# A minibinder against adenylate kinase

The target was adenylate kinase from Candidatus Saccharibacteria.

Target sequence: MILMLGPAGAGKSLQGQILALRHGWKWFSMGAALRQHATPEIQVLLDQGKIVPNHITNDLAARLFHEEADLRHLIVDGYPRNMEQAGYLVDYLSGRDGGSPNVVMVLDIGKEEVLRRLRQRGRSDDNDEAIAERLAIFAREGQAIIDFLAENGFDIERVAAGRTVGQVHDQIDEIICRVLQ

Starting binder sequence: MSKDQKFVIRQLKEVLSFIKESRKGLSLEQKRQMLIAAISSSSEYIDYEDYIKILKSDEFAEKAMKIFDEVQ

Structure prediction before any mutation:
Amino acid sequence: MILMLGPAGAGKSLQGQILALRHGWKWFSMGAALRQHATPEIQVLLDQGKIVPNHITNDLAARLFHEEADLRHLIVDGYPRNMEQAGYLVDYLSGRDGGSPNVVMVLDIGKEEVLRRLRQRGRSDDNDEAIAERLAIFAREGQAIIDFLAENGFDIERVAAGRTVGQVHDQIDEIICRVLQ
Amino acid sequence: MSKDQKFVIRQLKEVLSFIKESRKGLSLEQKRQMLIAAISSSSEYIDYEDYIKILKSDEFAEKAMKIFDEVQ
């Protein structure tokens, strides 16, 4: 399993999809899956940017991962997002097949580059404090997830994501060729 | 175009550049799907409701179609 991790604005979704399309592999988005399978109550949470309960997210992940015959080349974006989800994923994989390589692509990006990308969206600095807080939360909580996954059989690979789409992809593809043959 | 629409067009152009520079062996369908991914991944930067409004915009669709025509 290939996990795409990084803060909002790092380009996880674009890079995961490019990698999947280049190799003919499957890209799984938890955000897209939740919207596709949402009840009206969950749709309200998604529209407001609020957290979906972990049991809903974990059950959906397990159901959709169970449909995959081979998890080796499954690219996963937006899951896990917290320690409970990370624990659930590790338990799921331990019951499935312990022989496949599991890799975390950690997309590293600095605050200034995230702000630059979001300012190109046409918002001035009116959300800078919220962006900085979101990056700080990811730096703190994301590291705990990464450390837990590393202790549970995932290879951790860091990607300099403050570069062009092609430069970021070439780092990811080079890692894939090394780790997954 | 709105600032959000301009942002998505810039993402499309960056992915178009990626496709043109060094992506031998990509099928037309793979190239088109990568441009679609540039649009769908913009939801990382744009609130979902605003993102849906962009998808419904005729002005955006016209500019996006010109970029899609370049991968033939």

All structures and outcomes here were computed by a prediction model rather than measured, and may not reflect real binding.

## Around the target's Gln120 and glycine-rich loop

Step 1 tried Arg10Asn and Arg23Gln in the binder, and predicted binding held steady. Arg10, on the first helix, had lain against the target's Gln120 and hydrogen-bonded to its backbone. The shorter asparagine lost that hold, apparently at little cost, while loop position 23 had no lasting partner either way. The starting design stayed in place.

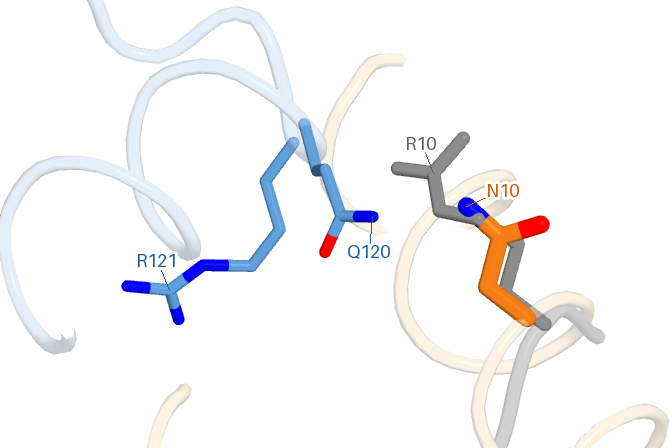
Arg10Asn near the target's Gln120 and Arg121, with the old side chain gray, the new one orange and target residues blue. The close-ups each come from a single predicted structure, whose polar contacts are dashed; only those that persist from model to model count as bonds in the text.

Step 2 combined Phe7Gln, Gln33Trp and Ala38Arg, and the predicted result was far worse. Phe7 had rested on the target's Gln120 and Arg121, Gln33 had met its Leu21, and Ala38 had just brushed its Leu14. The model could not place the variant reliably. Losing an aromatic ring or crowding the second helix with bulky side chains could each have been responsible.

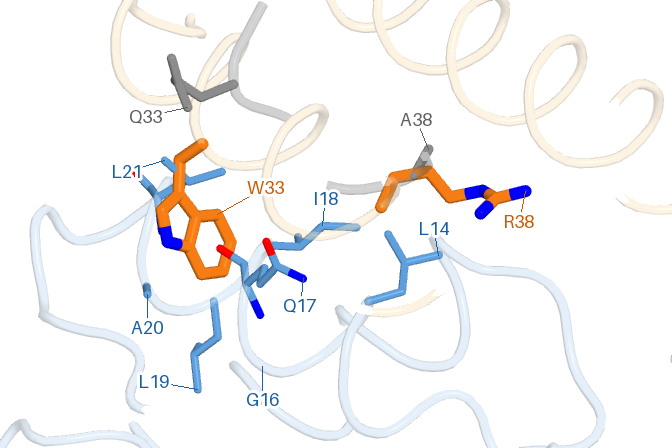
Gln33Trp and Ala38Arg, laid onto the earlier pose, beside the target's Leu14, Gln17 and Leu21.

Relative to the starting design, Arg10Tyr, Ser40Thr and Glu44Leu in step 3 weakened the predicted association. Glu44 had formed a salt bridge with the target's Lys12 and hydrogen bonds to the backbone of Gly9, Ala10 and Gly11. Such loops normally cradle phosphate, so a carboxylate was a natural fit, and leucine could replace none of those bonds. Hydrogen bonds to the target's Gln17 and Gln120 also vanished with Ser40 and Arg10, so the blame may have been shared.

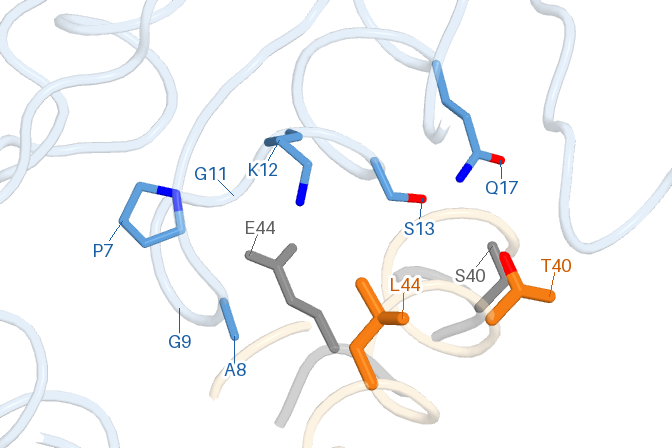
Glu44Leu and Ser40Thr beside the target's Gly9, Gly11, Lys12, Ser13 and Gln17.

## The aromatic side chains and their neighbours

In step 4 we tried Phe18Trp, Gln30Thr and Tyr48Arg; binding stayed about level, according to the model. Tryptophan kept the target's Gly166 and Hisis169 contacts of the old ring, but traded Ile18 and Val165 for Arg22 and a hydrogen bond to Asp170. Thr30 touched the target's Leu21 without the former backbone hydrogen bond, and Arg48 let go of its Arg35. Gains and losses may have cancelled, and nothing was carried forward.

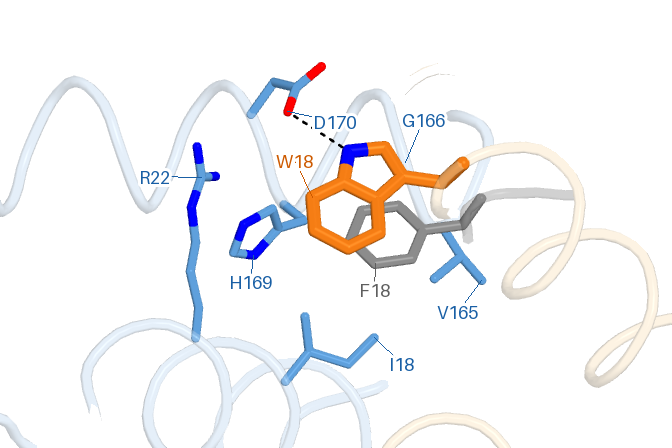
Phe18Trp among the target's Ile18, Arg22, Val165, Gly166, His169 and Asp170.

Step 5, Tyr45Met with Asp47Gly, also came out equivalent in the prediction and was not kept. Methionine filled the tyrosine's place against the target's Gly9, Arg117 and Leu118, though the hydrogen bond to Gly9 disappeared. That suggested nonpolar bulk mattered more here than the hydroxyl. Asp47 had only grazed the target's Arg121, and in this variant the binder's Asp50 gained a salt bridge to Arg123.

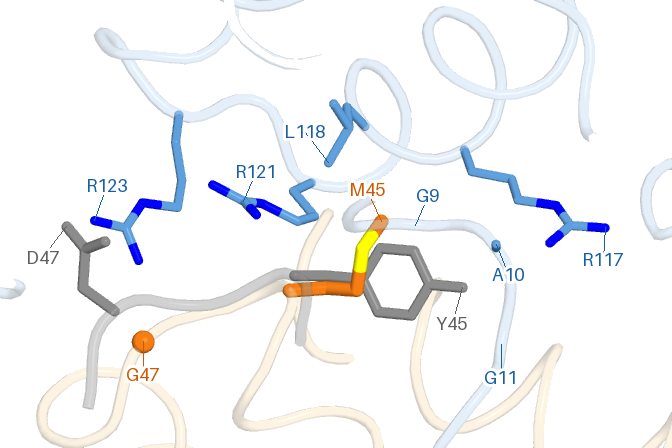
Tyr45Met and Asp47Gly near the target's Gly9, Arg117, Leu118, Arg121 and Arg123.

Compared with the starting design, step 6's Asp4Ala, Gln33Asn and Glu49Arg weakened the modelled association. Ala4 could not keep the aspartate's salt bridge to the target's Arg121. Asn33 still met the target's Leu21, and position 49 had no regular partner before or after. Together the mutations made the binder more positive, which plausibly suited this arginine-rich site poorly.

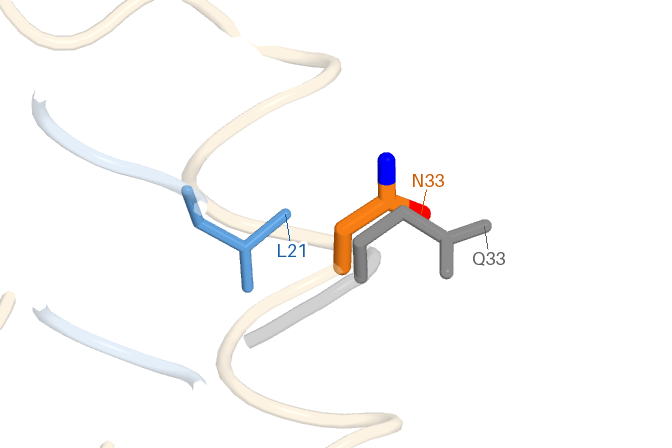
Gln33Asn beside the target's Leu21.

## Near the target's Leu14 and Val165

Step 7 tried Gln11Glu, Glu14Gln and Leu26Met, and predicted binding dropped. Position 11 still only skimmed the target's Leu14, and Met26 lost a faint contact with its Arg22. Gln14 settled against the target's Val165, while the binder's Phe18 lost touch with that residue. These small shifts did not clearly explain the decline.

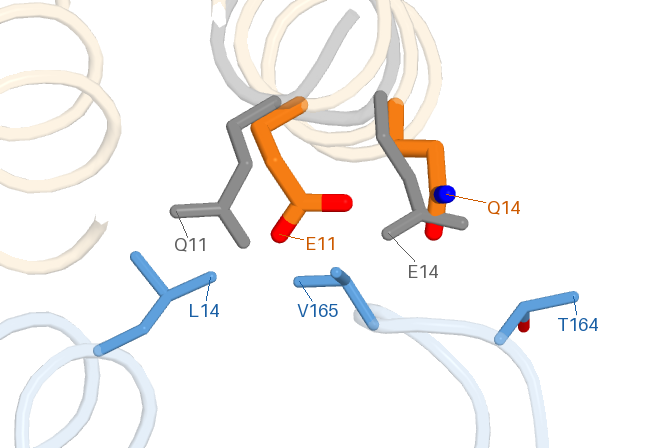
Glu14Gln and Gln11Glu near the target's Leu14, Thr164 and Val165.

For step 8, Leu26Pro with Ala38Val, the prediction was far worse than for the starting design. Val38 made fuller contact with the target's Leu14 than alanine had, but the binder's Val15 lost that same partner, and Phe7 and Arg10 lost contacts too. The branched side chain may have wedged the first helix aside. Alternatively, proline, which no longer reached the target's Arg22, may have distorted the binder's loop.

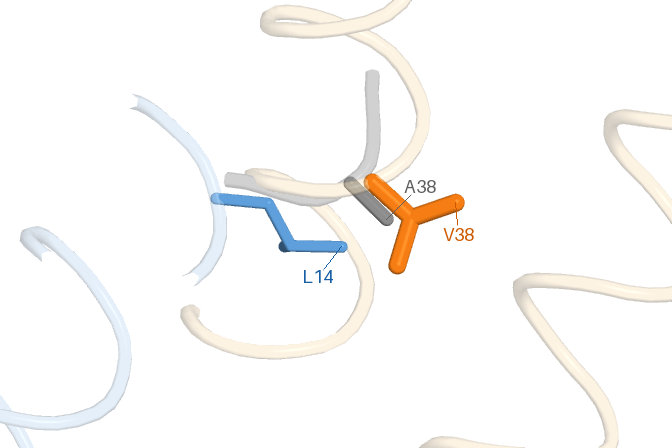
Ala38Val beside the target's Leu14.

Against the same reference, Glu14Lys and Asp47Val in step 9 greatly weakened the predicted association. No dependable binding geometry emerged. The original acids had only light contacts, Glu14 with the target's Val165 and Asp47 with its Arg121. Since step 5 had tolerated losing Asp47, suspicion fell on the charge reversal at position 14 or on a branched valine in the loop.

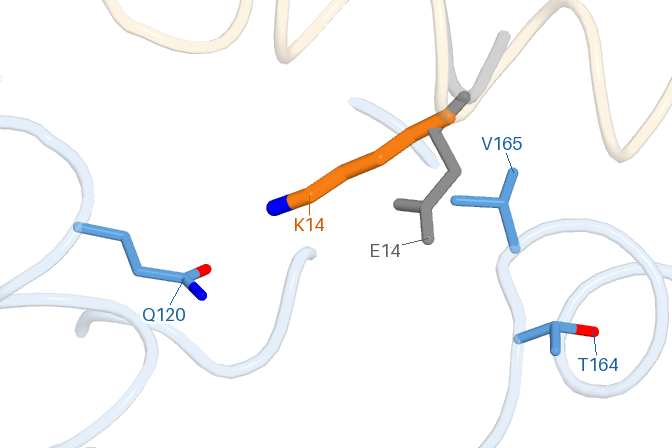
Glu14Lys near the target's Gln120, Thr164 and Val165.

Step 10 tried Arg23Trp, Tyr48Pro and Asp50Leu; binding fell sharply, according to the model, which left the placement uncertain. Of the original residues, only Tyr48 had a consistent partner, the target's Arg35, and step 4 had shown that contact could go. Proline might have disturbed the third helix, or replacing charged residues with greasy ones might have been costly.

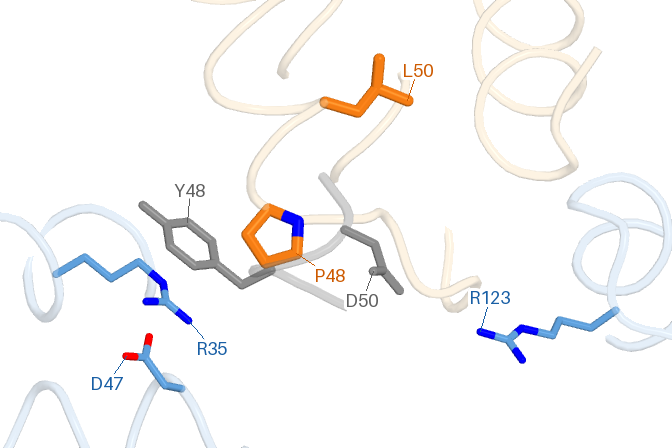
Tyr48Pro and Asp50Leu, laid onto the earlier pose, near the target's Arg35, Asp47 and Arg123.

## Along the target helix from Ser13 to Arg22

Step 11, Ala37Val with Ser41Thr, came out better in the prediction and became the best design so far. Val37 kept alanine's contact with the target's Gln17 and reached its Leu14 as well, while Thr41 stayed against Ser13 and Leu14. The added methyl groups probably filled space around that leucine, though neither mutation was tested alone. Elsewhere, the binder's Leu26 settled onto the target's Arg22, and Glu44 lost its bond to Gly9.

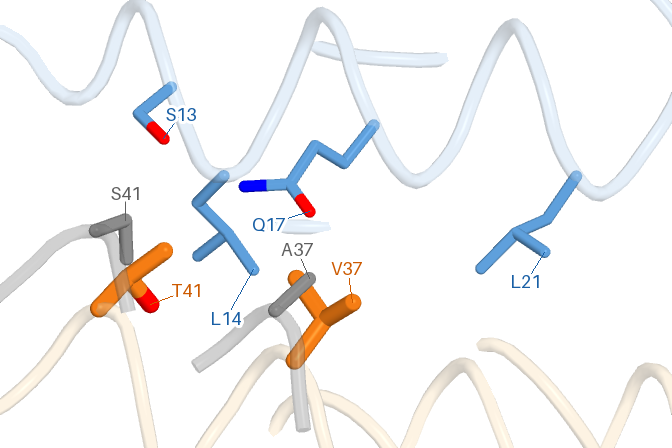
Ser41Thr and Ala37Val against the target's Ser13, Leu14, Gln17 and Leu21.

Relative to this new design, Phe18Leu and Gly25Glu in step 12 left the predicted association essentially unchanged. Leucine retained the target's Ile18 and His169 but not Gly166, and loop position 25 stayed clear of the target. Position 18 thus seemed to accept hydrophobic side chains of quite different sizes. The pair was not kept.

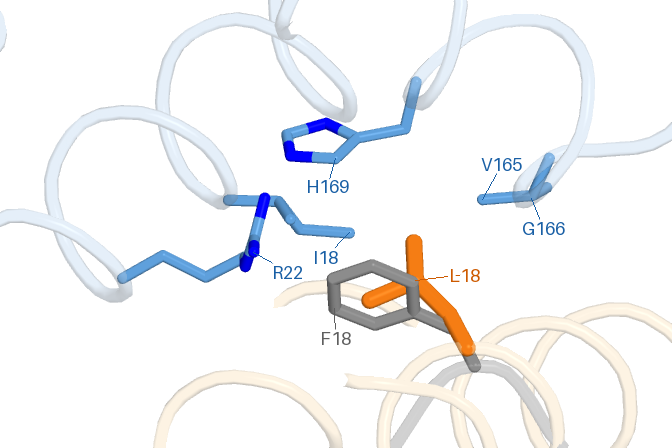
Phe18Leu among the target's Ile18, Arg22, Val165, Gly166 and His169.

Step 13 tried Phe18Leu again, now with Ser22Ile and Lys24Asp, and predicted binding rose. All three were carried forward. Leu18 covered the target's Ile18, Gly166 and His169, as phenylalanine had. Ile22 lay against the target's Arg22, whose long aliphatic stem can accommodate a nonpolar neighbour; serine had made no lasting contact. Asp24 had no partner but made the binder more negative. Given step 12, the gain probably came from position 22 or 24.

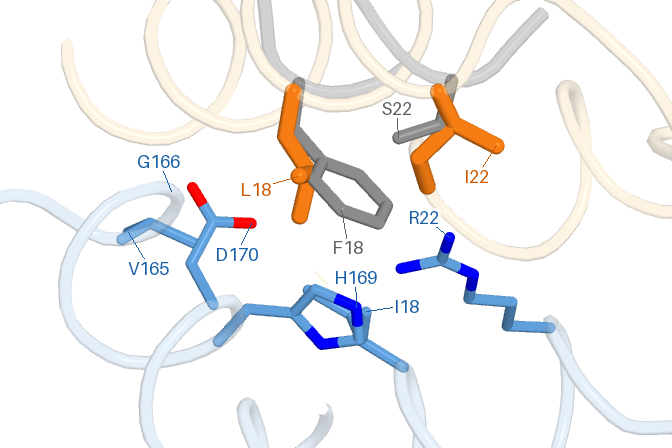
Phe18Leu and Ser22Ile near the target's Ile18, Arg22, Gly166, His169 and Asp170.

## The polar edges of the interface

In step 14, Glu14Arg with Glu21Met was predicted to be far worse than the best design so far, and the model found no reliable complex. Glu14 by now lay against the target's Thr164 and Val165 and hydrogen-bonded to the Val165 backbone. That spot begins a helix, where exposed amides favor a negative partner over arginine. Removing Glu21 from near the target's like-charged Asp170 might have been expected to help, but did not rescue the variant.

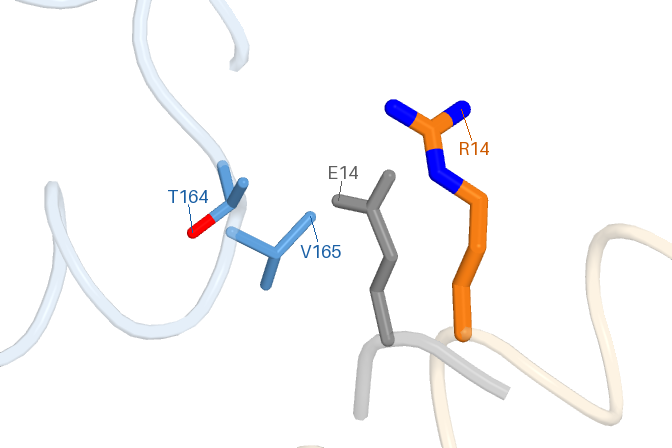
Glu14Arg beside the target's Thr164 and Val165.

Relative to the best design so far, Glu14Pro, Val37Gln and Tyr45Gln in step 15 severely weakened the predicted association. The binder's position became uncertain. Proline removed the carboxylate facing the target's Val165 and could have kinked the first helix. The glutamines put polar groups where nonpolar bulk had met the target's Leu14 and Leu118. Any of these might have sufficed.

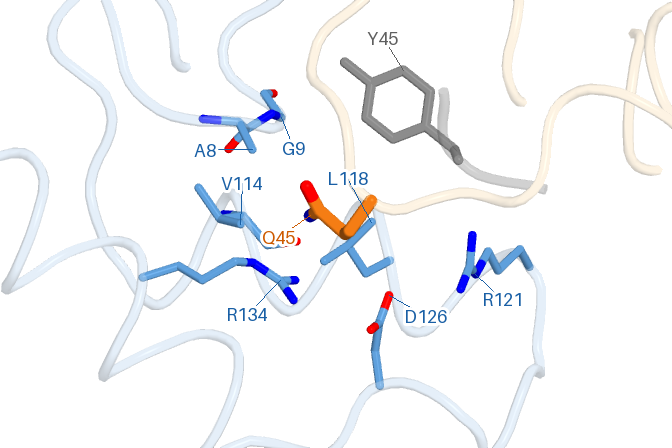
Tyr45Gln, laid onto the earlier pose, near the target's Gly9, Leu118 and Arg121.

Step 16 tried Arg10Asn, Asp50Leu and Lys53Ala; modelled binding dropped steeply. Leu50 lost the salt bridge that Asp50 now made with the target's Arg123, Asn10 lost a hydrogen bond to its Gln120, and the binder's Tyr45 lost its bond to Gly9. Position 53 was out of contact throughout. Because Arg10Asn had been tolerated in step 1, albeit in an earlier design, Asp50Leu was the likelier cause.

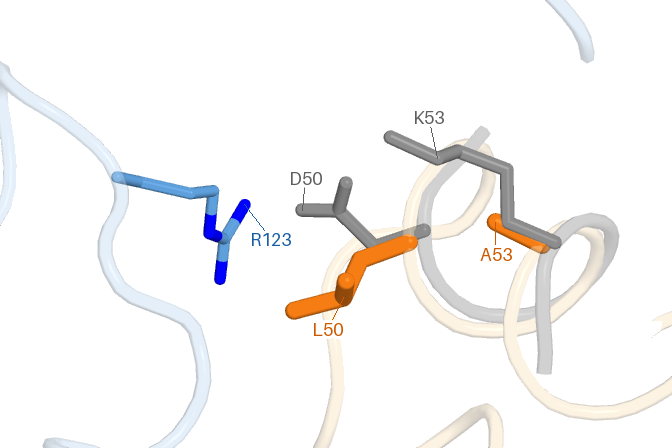
Asp50Leu and Lys53Ala near the target's Arg123.

Step 17 combined Gln33Val, Asp47Glu and Asp50Gly, and the prediction was far worse, with no trustworthy placement. Gln33 had rested on the target's Leu21, Asp47 had come to bridge its Arg121 and Arg123, and Asp50 had shared Arg123. Glutamate kept the charge but changed the reach, while glycine removed a charge and could have loosened the third helix. Their separate effects remained unknown.

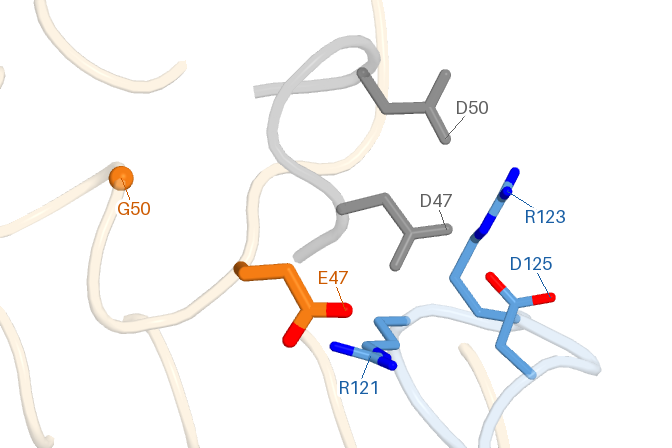
Asp47Glu and Asp50Gly, laid onto the earlier pose, near the target's Arg121, Arg123 and Asp125.

## The resulting complex and the target's preferences

The best design overall came from step 13 and carried Phe18Leu, Ser22Ile, Lys24Asp, Ala37Val and Ser41Thr. It was predicted to bind better than the start, with a confidently modelled interface.

Final binder sequence: MSKDQKFVIRQLKEVLSLIKEIRDGLSLEQKRQMLIVAISTSSEYIDYEDYIKILKSDEFAEKAMKIFDEVQ

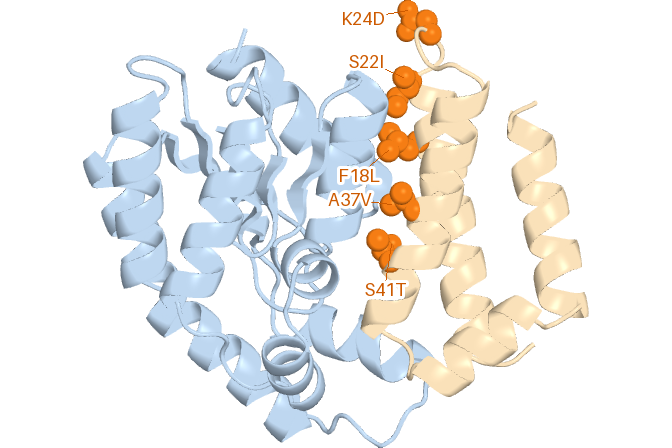
The whole final complex, with the target pale blue, the binder pale orange and the side chains that differ from the start as orange spheres.

The predictions favored close, mostly nonpolar contact along the target helix bearing Leu14, Gln17, Ile18, Leu21 and Arg22. On the binder, that meant small branched side chains at 37 and 41, a hydrophobic one at 18, and probably another at 22, supported by Val15, Leu26, Gln30, Gln33 and Met34. Position 45 suited tyrosine or methionine against the target's Arg117 and Leu118.

Around that core, they favored acids: binder Glu14 at the target's Val165 backbone, and Asp50 at its Arg123. Asp47 joined those salt bridges, although it had been dispensable earlier. Variants lacking Asp4 or Glu44 also fared worse, but the starting salt bridges of these residues did not persist in the final model.

The predictions argued against replacing Glu14 or Asp50, enlarging Ala38, introducing prolines into the helices or the loop at 26, and putting polar groups at 37 and 45. Every step changed several residues together, so these were patterns across variants rather than isolated effects.